Antibody substitutions against a bacterial polymer-forming cytoskeletal protein

The target, a polymer-forming cytoskeletal protein or one domain of it, has this sequence: MKASPRTISIINKGCHLEGNFDFKGYLIVAGTLKGTLNADTVITEEGSTITATITSTFLTVAGAFRGEITTTDTLTLLKTSDVSACIRCGKLIIEEGCTVNGKICALPRRS

The starting binder is an antibody Fv: VH: QVQLQQPGAELVKPGASVKLSCKASGYIFEGSSIHWVKQRPGHGLEWIGEIKIKKGTTNYNEKIQKKATLTADKSSSTAFMQLSSLTSEDSAVYYCARSYLLPYFDVWGAGTTVTVSS VL: DILLTQSPAILSVSPGERVSFSCRASQSIENQLHWYQQRTNGSPRLLIKYVTLSSSGIPSRFSGSGSGTDFTLSINSVESEDIANYYCQQSYSGSLTFGSGTKLEIK

Folding the sequences together gives this model.
């Protein structure tokens, strides 16, 4: 069976959004976002600015991020990223050249 | 510094096989897919297929006769395409290209020119 | 397979003119359309992804628009270095396809 089409949501350059956001599938953020964000996969572009509490399965950061990150599988910080956050993730990949401030918290626990 | 390195040329005889290489550097190879793209002289770009490096899963262009077999070696960060039963129609430049999380090609090799002649 | 038709096959313009490249899909591909530049004897280079998002390092004179079946790449002031072939590519289907290409020439 050929692959099904997937939904790609885009917050484009020049957009300034604030609120509580829930997306399924993939979200590309090239603009400015504030608040809370839940999605399966989030990819931020160089030049983007996010101030948020993010929950996702995958997150790849190339822009500025401030707040809290919970990424249940893989968090990737690309060379151009500038991150100040409390980070909880399963796997952390950091490219040489990125800026990271804050702390990396313990892996998720069952309660 | 993300690069895909390909040999420049291969000269082969009709009916033979050739194995083209694509060596990746400057990034985490296992997290990507490598795609192969054919370009005959004076023609456009034709997608051949992809290999997802982590699991070795392949996906081929079903609209063309399958001549290619895609493999990868994680330890050498190298993807391969073997072309079999070559004819003059297979003379072309073959590019490898990377997709990372989304299916666009942000890094391309310089291409290998395959010439099939008697 | 999703057919991408680019027209015209050749565009010939003077330096400094605005130029637009057309890509039409045989069915809706939503926003899953990407653009590449290929200079003579060079490899393709990603210009625009997902219709409007510039790739890193691409001059601001390049822009994209469209949705569904009709897509446009524009150069607002053509420079001599823009002499190349331009290809669109869709990723809506798992069987990826490229457009037929448009060659840009400078008068």
């Amino acid at each position: 069976m050929k692959a099904s089409p997937r939904t790609i949501s885009i917050i484009n350059k020049g957009c300034h959004l604030e609120g509580n956001f829930d997306f399924k599938g993939y979200l590309i953020v090239a603009g400015t976002l504030k608040g809370t964000l839940n999605a399966d996969t989030v990819i931020t572009e160089e030049g983007s600015t996010i101030t948020a509490t993010i929950t996702s399965t995958f997150l790849t950061v190339a822009g500025a991020f401030r707040g809290e990150i919970t990424t249940t599988d893989t968090l990737t910080l690309l060379k151009t990223s500038d991150v100040s956050a409390c980070i909880r993730c399963g796997k952390l990949i950091i490219e040489e050249g990125c800026t990271v401030n804050g702390k990396i918290c313990a892996l998720p626990r069952r309660s | 510094q993300v690069q895909l390195q390909q040999p420049g040329a291969e000269l082969v005889k009709p009916g033979a096989s050739v194995k083209l290489s694509c060596k990746a550097s400057g990034y985490i190879f296992e997290g990507s897919s490598i795609h192969w793209v054919k370009q005959r002289p004076g023609h456009g770009l034709e997608w051949i297929g992809e290999i997802k490096i982590k699991k070795g899963t392949t996906n081929y262009n079903e609209k063309i006769q399958k001549k290619a077999t895609l493999t990868a070696d994680k330890s050498s960060s190298t993807a391969f395409m073997q072309l079999s039963s070559l004819t003059s129609e297979d003379s072309a430049v073959y590019y490898c290209a990377r997709s990372y999380l989304l299916p666009y090609f942000d890094v391309w090799g310089a291409g290998t020119t395959v010439t099939v002649s008697s | 397979d999703i057919l991408l038709t680019q027209s015209p096959a050749i565009l010939s313009v003077s330096p400094g003119e605005r130029v637009s490249f057309s890509c039409r899909a045989s069915q809706s591909i939503e926003n899953q359309l990407h653009w590449y530049q290929q200079r003579t004897n060079g490899s393709p280079r990603l210009l625009i992804k997902y219709v409007t998002l510039s790739s890193s390092g691409i001059p601001s004179r390049f822009s994209g628009s469209g949705s569904g079946t009709d897509f446009t790449l524009s150069i607002n002031s053509v420079e001599s270095e823009d002499i190349a072939n331009y290809y669109c590519q869709q990723s809506y289907s798992g069987s990826l396809t490229f457009g037929s290409g448009t060659k840009l020439e400078i008068k």

The site centers on strands bearing the hydrophobic Ile8, Ile10, Tyr26, Ile28 and Ile43, with Thr60, Thr76 and Glu45 alongside. Loops contribute Arg6, Asn12 and Glu95. Target residues have no prefix, while binder residues carry H: (heavy chain) or L: (light chain), numbered sequentially along each chain. All structures and outcomes here are computed, and none has been measured. Each trial starts from the best design so far and is compared with it.

1. What do H:Leu101→Pro and L:Tyr50→Trp do? The leucine, in CDR-H3, rests against Ile43 and Thr60, and the tyrosine, in CDR-L2, covers Ile8, Ile10 and Ile28. The pair ranks worse and is dropped. Tryptophan keeps the isoleucines, but proline loses Thr60, and L:Leu53 leaves Ile28. The larger ring may crowd its neighbor, though either substitution could be responsible.

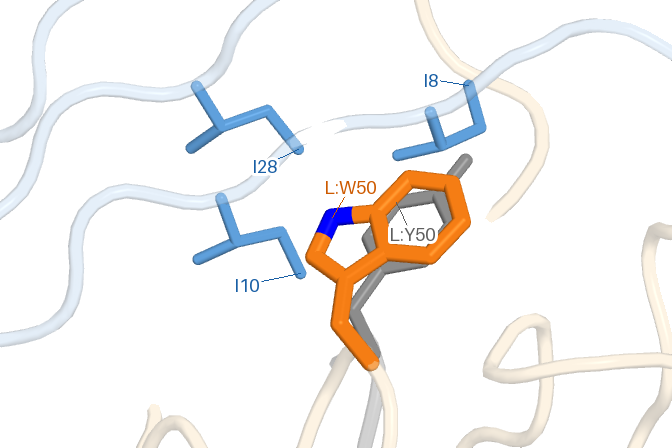
L:Tyr50→Trp beside Ile8, Ile10 and Ile28, with the old side chain gray, the new one orange and target residues blue. In every panel, a dashed line is a polar contact in that particular model; the text follows the consensus of the predictions, so the two can differ.

2. How do L:Tyr50→His, L:Thr52→Arg and L:Ser54→Thr fare? Beside the tyrosine's isoleucine patch, the threonine hydrogen-bonds to Asn12 and the serine grazes Lys13. The predicted effect is neutral, so nothing is kept. Histidine covers the same isoleucines, arginine only brushes Asn12, and H:Leu102 gains Arg6 and Ile8. The Asn12 bond may be dispensable, or offset by the added packing.

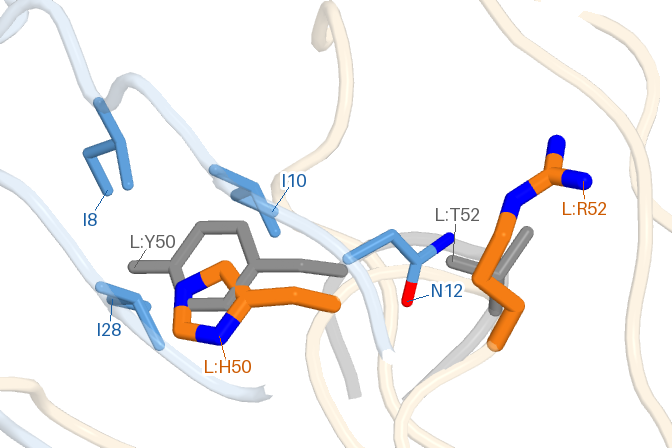
L:Tyr50→His and L:Thr52→Arg with Ile8, Ile10, Asn12 and Ile28.

3. What follows from H:Leu101→Trp, H:Leu102→Ile and L:Ser95→Gln? H:Leu101 meets Ile43 and Thr60, its neighbor lies against Tyr26, Ile28 and Ile43, and the serine skims Lys2. The calculation disfavors the set. Tryptophan spreads over Tyr26, Thr41, Ile43 and Phe58, but isoleucine holds only Ile8 and Tyr26, and L:Leu53 slips off Ile10 and Ile28. New contacts apparently cannot replace those around Ile28.

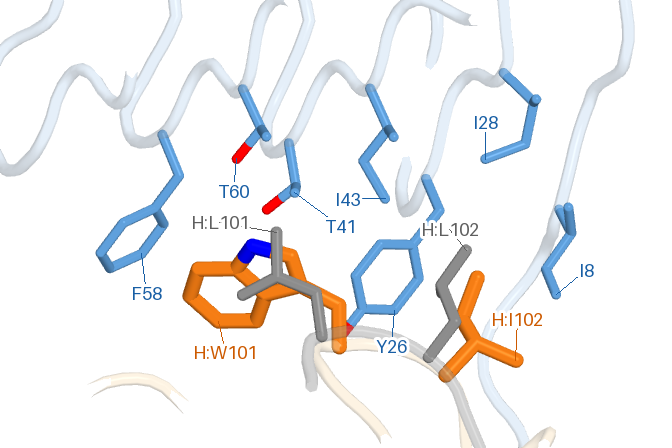
H:Leu101→Trp and H:Leu102→Ile with Tyr26, Ile28, Ile43 and Phe58.

4. What about L:Gln32→Trp, L:Tyr50→Gly and L:Ser54→Trp? The glutamine, in CDR-L1, hydrogen-bonds to the Arg6 backbone, the tyrosine covers the isoleucines, and the serine grazes Lys13. This combination is predicted to destabilize the complex. L:Trp32 keeps the bond and adds packing against Arg6, Ile8 and Tyr26, but glycine scarcely reaches the patch, and the binder shifts. Losing the ring probably leaves hydrophobic surface poorly covered.

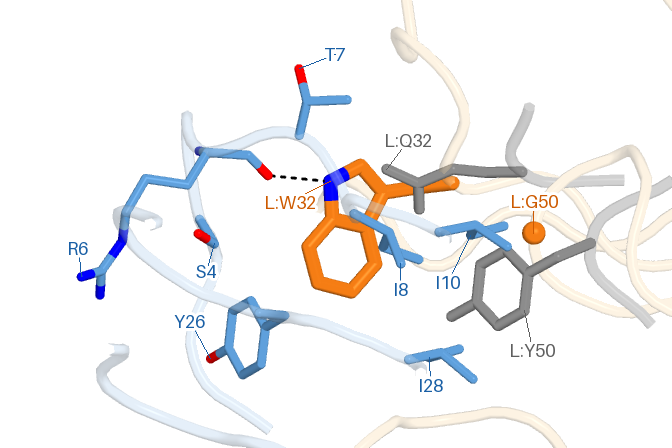
L:Gln32→Trp and L:Tyr50→Gly with Arg6, Ile8, Ile10, Tyr26 and Ile28.

5. What comes of H:Leu102→Thr, L:Tyr50→Glu and L:Gly94→Arg? The leucine and tyrosine flank Ile28, while the glycine, in CDR-L3, lightly meets Ala3. The variant ranks far worse. It cannot be placed reliably on the target, so its contacts are unknown. A small polar residue and a carboxylate plausibly suit this greasy surface poorly, since burying charge is costly.

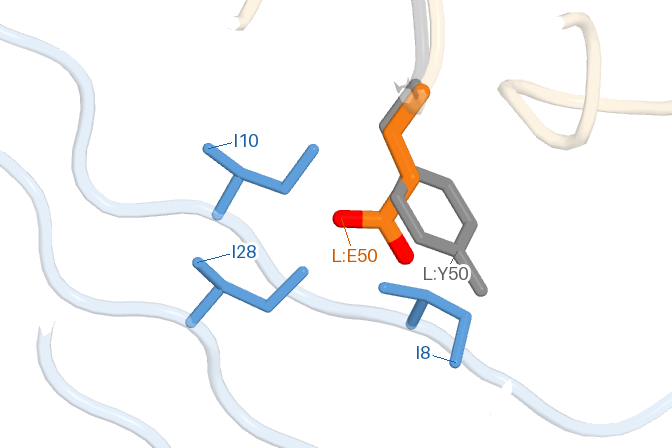
L:Tyr50→Glu laid onto the earlier design's pose, beside Ile8, Ile10 and Ile28.

6. Do L:Leu53→Val, L:Ser54→Gly and L:Gly94→Ser make a difference? The leucine sits against Ile10 and Ile28, and the others graze Lys13 and Ala3, respectively. The ranking is about the same, and none is retained. Valine holds both isoleucines and adds Glu45, while L:Tyr50 loses Ile10. A shorter branched hydrophobe seems adequate here.

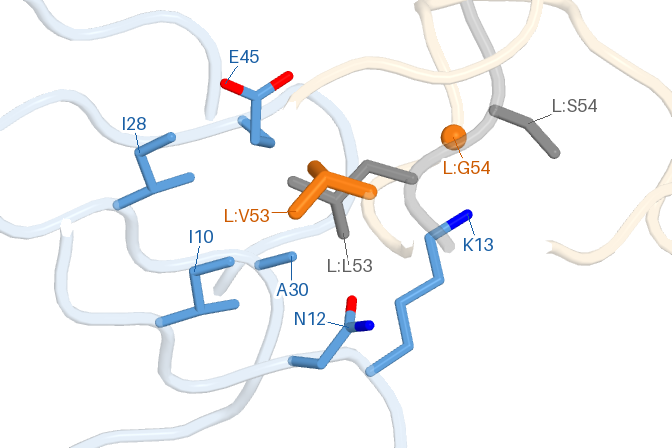
L:Leu53→Val and L:Ser54→Gly with Ile10, Lys13, Ile28 and Glu45.

7. What is the effect of L:Thr52→Val and L:Gly94→Asp? The threonine hydrogen-bonds to Asn12, and the glycine just reaches Ala3. The pair is predicted to be beneficial and becomes the best design so far. Valine, shaped like threonine with a methyl replacing the hydroxyl, settles against Ile10, while aspartate makes no lasting contact. Extending the hydrophobic cover is a likely explanation, though neither substitution is tested alone.

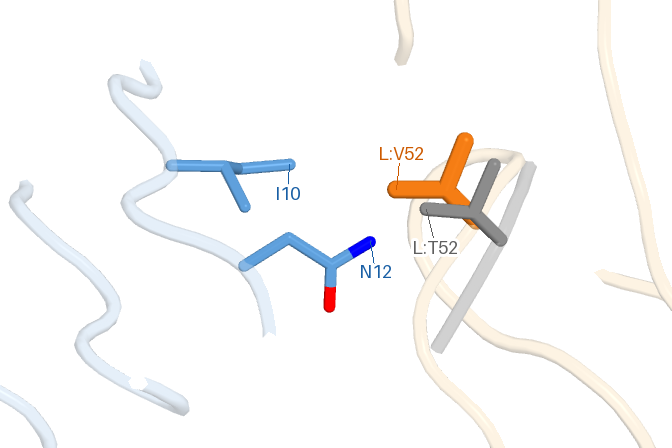
L:Thr52→Val beside Ile10 and Asn12.

8. How do H:Tyr100→His, L:Tyr50→Phe and L:Tyr92→Trp compare? H:Tyr100 brushes Thr76 and Leu78, L:Tyr50 now covers Ile8 and Ile28, and L:Tyr92 has no persistent partner. The calculation finds no real difference, so the design stays as it is. Phenylalanine keeps both isoleucines, histidine drifts free, and tryptophan skims Ser4. At L:50 the ring seems to matter more than the hydroxyl.

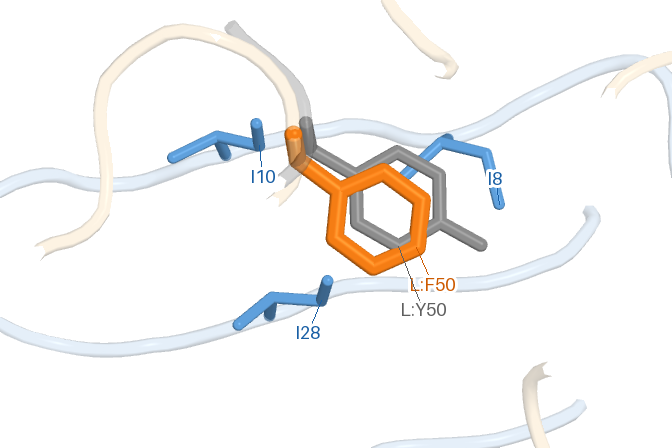
L:Tyr50→Phe beside Ile8, Ile10 and Ile28.

9. What happens with H:Leu102→Asp and L:Tyr92→Trp? The leucine lies against Tyr26, Ile28 and Ile43, while the tyrosine is essentially free. The predicted effect is strongly negative. Aspartate retains only Tyr26, and H:Leu101 loses Ile43, although H:Tyr100 gains a hydrogen bond to Glu95. Because the same tryptophan appears in neutral trial 8, the likely cause is a charge placed against hydrophobic residues.

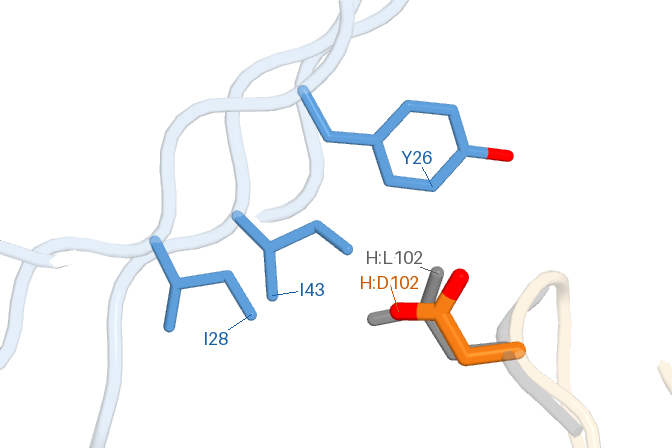
H:Leu102→Asp beside Tyr26, Ile28 and Ile43.

10. Where do L:Glu30→Ile, L:Gln32→His and L:Val52→Thr lead? The glutamate grazes Arg6, the glutamine bonds to its backbone, and the valine rests against Ile10. The set is predicted to be deleterious. Isoleucine finds no partner, histidine meets Pro5 and Ile8 without the backbone bond, and threonine trades Ile10 for Asn12. Undoing the valine may contribute, as may the changes around Arg6.

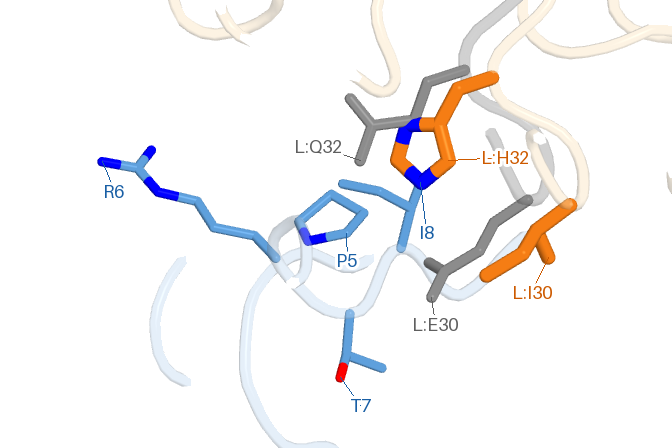
L:Gln32→His and L:Glu30→Ile with Pro5, Arg6, Thr7 and Ile8.

11. What do H:Ser32→Tyr, H:Tyr100→Phe and L:Gln32→His bring? The serine, in CDR-H1, has no regular contact, the tyrosine brushes Thr76 and Leu78, and the glutamine bonds to the Arg6 backbone. The calculation favors the set, and all are carried forward. H:Tyr32 hydrogen-bonds to Glu95, and phenylalanine meets Thr60. Histidine touches Ile8 and, unlike in trial 10, keeps the backbone bond. Adding contacts while preserving that bond may explain the gain.

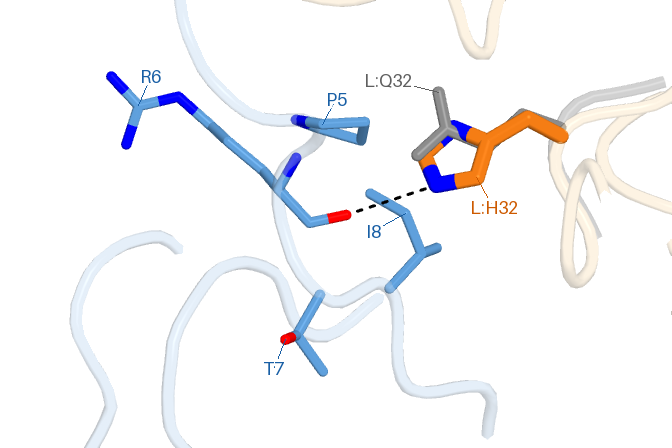
L:Gln32→His with Pro5, Arg6, Thr7 and Ile8.

12. What results from H:Ile28→Thr and L:Asn31→Phe? The isoleucine lightly meets Ile93 and Glu95, and the asparagine hydrogen-bonds to the Ile8 backbone. The pair ranks worse and is discarded. Neither replacement stays in touch with the target. Phenylalanine's side chain cannot bond to a backbone as an amide does, which is probably the larger loss.

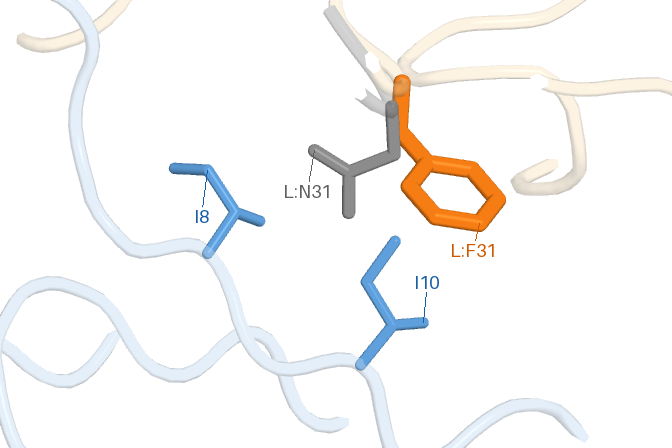
L:Asn31→Phe beside Ile8 and Ile10.

13. How does the design respond to H:Gly31→Leu, H:Leu101→Pro and L:Ser93→Asp? The glycine and serine have no stable contacts, and the leucine now leans on Ile43 alone. The set is predicted to stabilize the complex and becomes the best design so far. H:Leu31 reaches Thr76, proline keeps Ile43, aspartate stays free, and H:Tyr32 loses its Glu95 bond. The new packing may be responsible. Proline also appears in unfavorable trial 1, so its effect may depend on the accompanying substitutions.

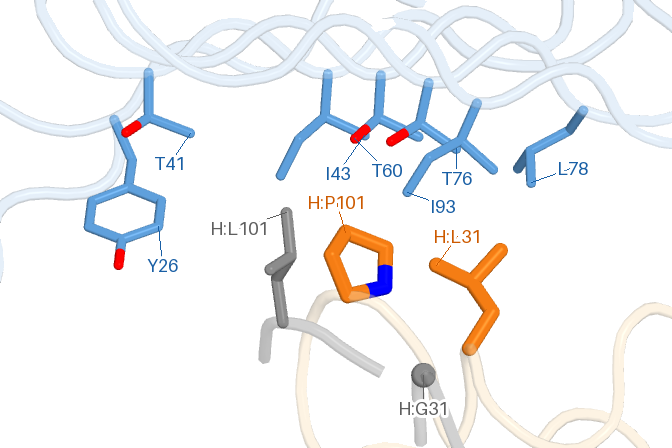
H:Leu101→Pro and H:Gly31→Leu with Ile43, Thr60, Thr76 and Ile93.

14. What do H:Phe100→Trp, L:Lys49→Met and L:Leu53→Ala change? The phenylalanine skims Thr60, Thr76 and Leu78, the framework lysine forms a salt bridge with Glu45, and the leucine covers Ile10 and Ile28. The predicted effect is negative. Tryptophan presses against both threonines, and H:Leu31 moves from Thr76 to Ile93. Methionine touches Glu45 without a charge, and alanine loses Ile28 and only grazes Ile10. The lost charge pair and thinner cover probably outweigh the gains.

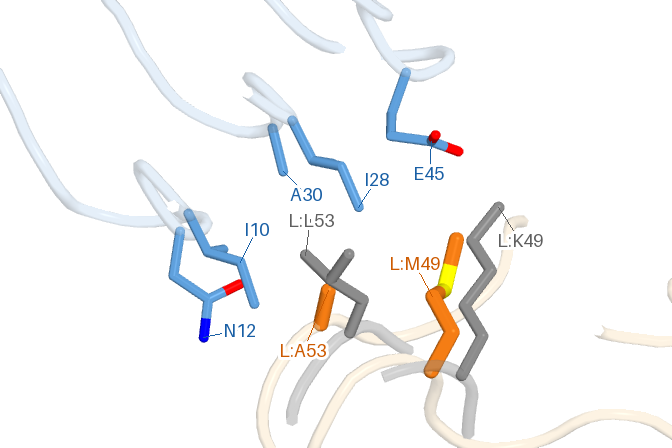
L:Leu53→Ala and L:Lys49→Met with Ile10, Ile28 and Glu45.

15. How do H:Phe100→Ser, H:Leu102→His and L:Tyr50→Phe perform? The phenylalanine skims Thr60, Thr76 and Leu78, the leucine meets Tyr26, Ile28 and Ile43, and the tyrosine covers Ile8 and Ile28. The calculation strongly disfavors them. Serine loses contact, histidine holds only Tyr26, and L:Phe50 keeps its isoleucines and adds Ile10. As in trial 9, a polar residue at H:102 abandons Ile28 and Ile43, which is the likeliest cause.

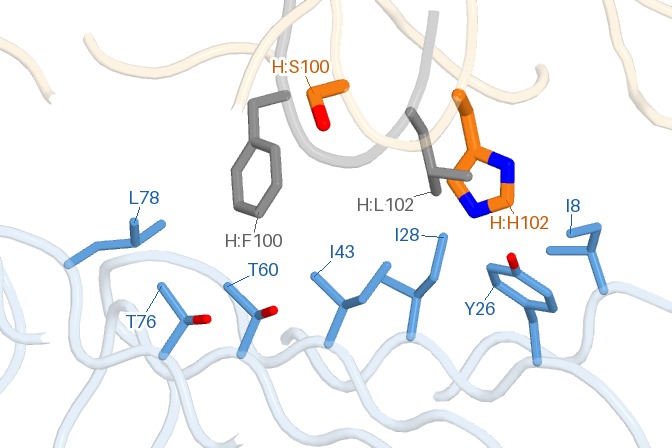
H:Leu102→His and H:Phe100→Ser with Tyr26, Ile28, Ile43, Thr60 and Thr76.

The best design overall comes from trial 13 and includes the substitutions of trials 7 and 11. It ranks far better than the start, and its interface is predicted with confidence.

Its sequence is: VH: QVQLQQPGAELVKPGASVKLSCKASGYIFELYSIHWVKQRPGHGLEWIGEIKIKKGTTNYNEKIQKKATLTADKSSSTAFMQLSSLTSEDSAVYYCARSFPLPYFDVWGAGTTVTVSS VL: DILLTQSPAILSVSPGERVSFSCRASQSIENHLHWYQQRTNGSPRLLIKYVVLSSSGIPSRFSGSGSGTDFTLSINSVESEDIANYYCQQSYDDSLTFGSGTKLEIK

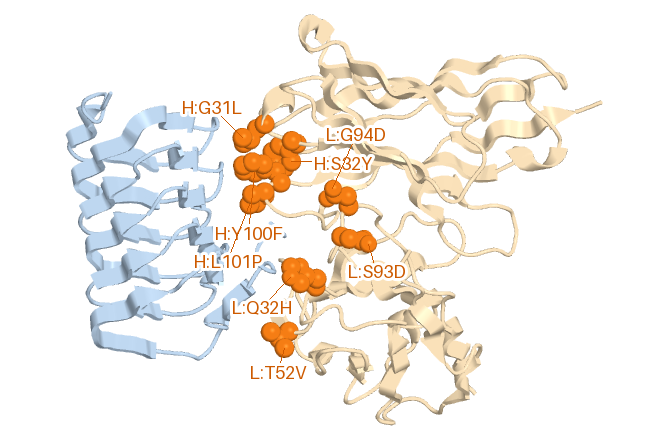
The final complex, with the target pale blue, the binder pale orange and side chains that differ from the start as orange spheres.

The predictions favor, above all, hydrophobic cover over Ile8, Ile10, Tyr26, Ile28 and Ile43. H:102 appears to need leucine, since every set replacing it ranks worse, and far worse when the replacement is polar or charged. L:50 suits a modest ring such as tyrosine, phenylalanine or histidine, L:53 takes leucine or valine, and proline at H:101 suffices to meet Ile43. Valine at L:52 and leucine at H:31 extend the cover to Ile10 and Thr76, though each arrives with other substitutions.

Around this patch, the predictions favor an amide at L:31 for the Ile8 backbone, a positive charge at L:49 for Glu45, and a residue at L:32, such as histidine, that meets both Arg6 and Ile8. They argue against burying charge in the patch, shrinking L:50 or L:53 to glycine or alanine, and adding bulk at the expense of the packing around Ile28.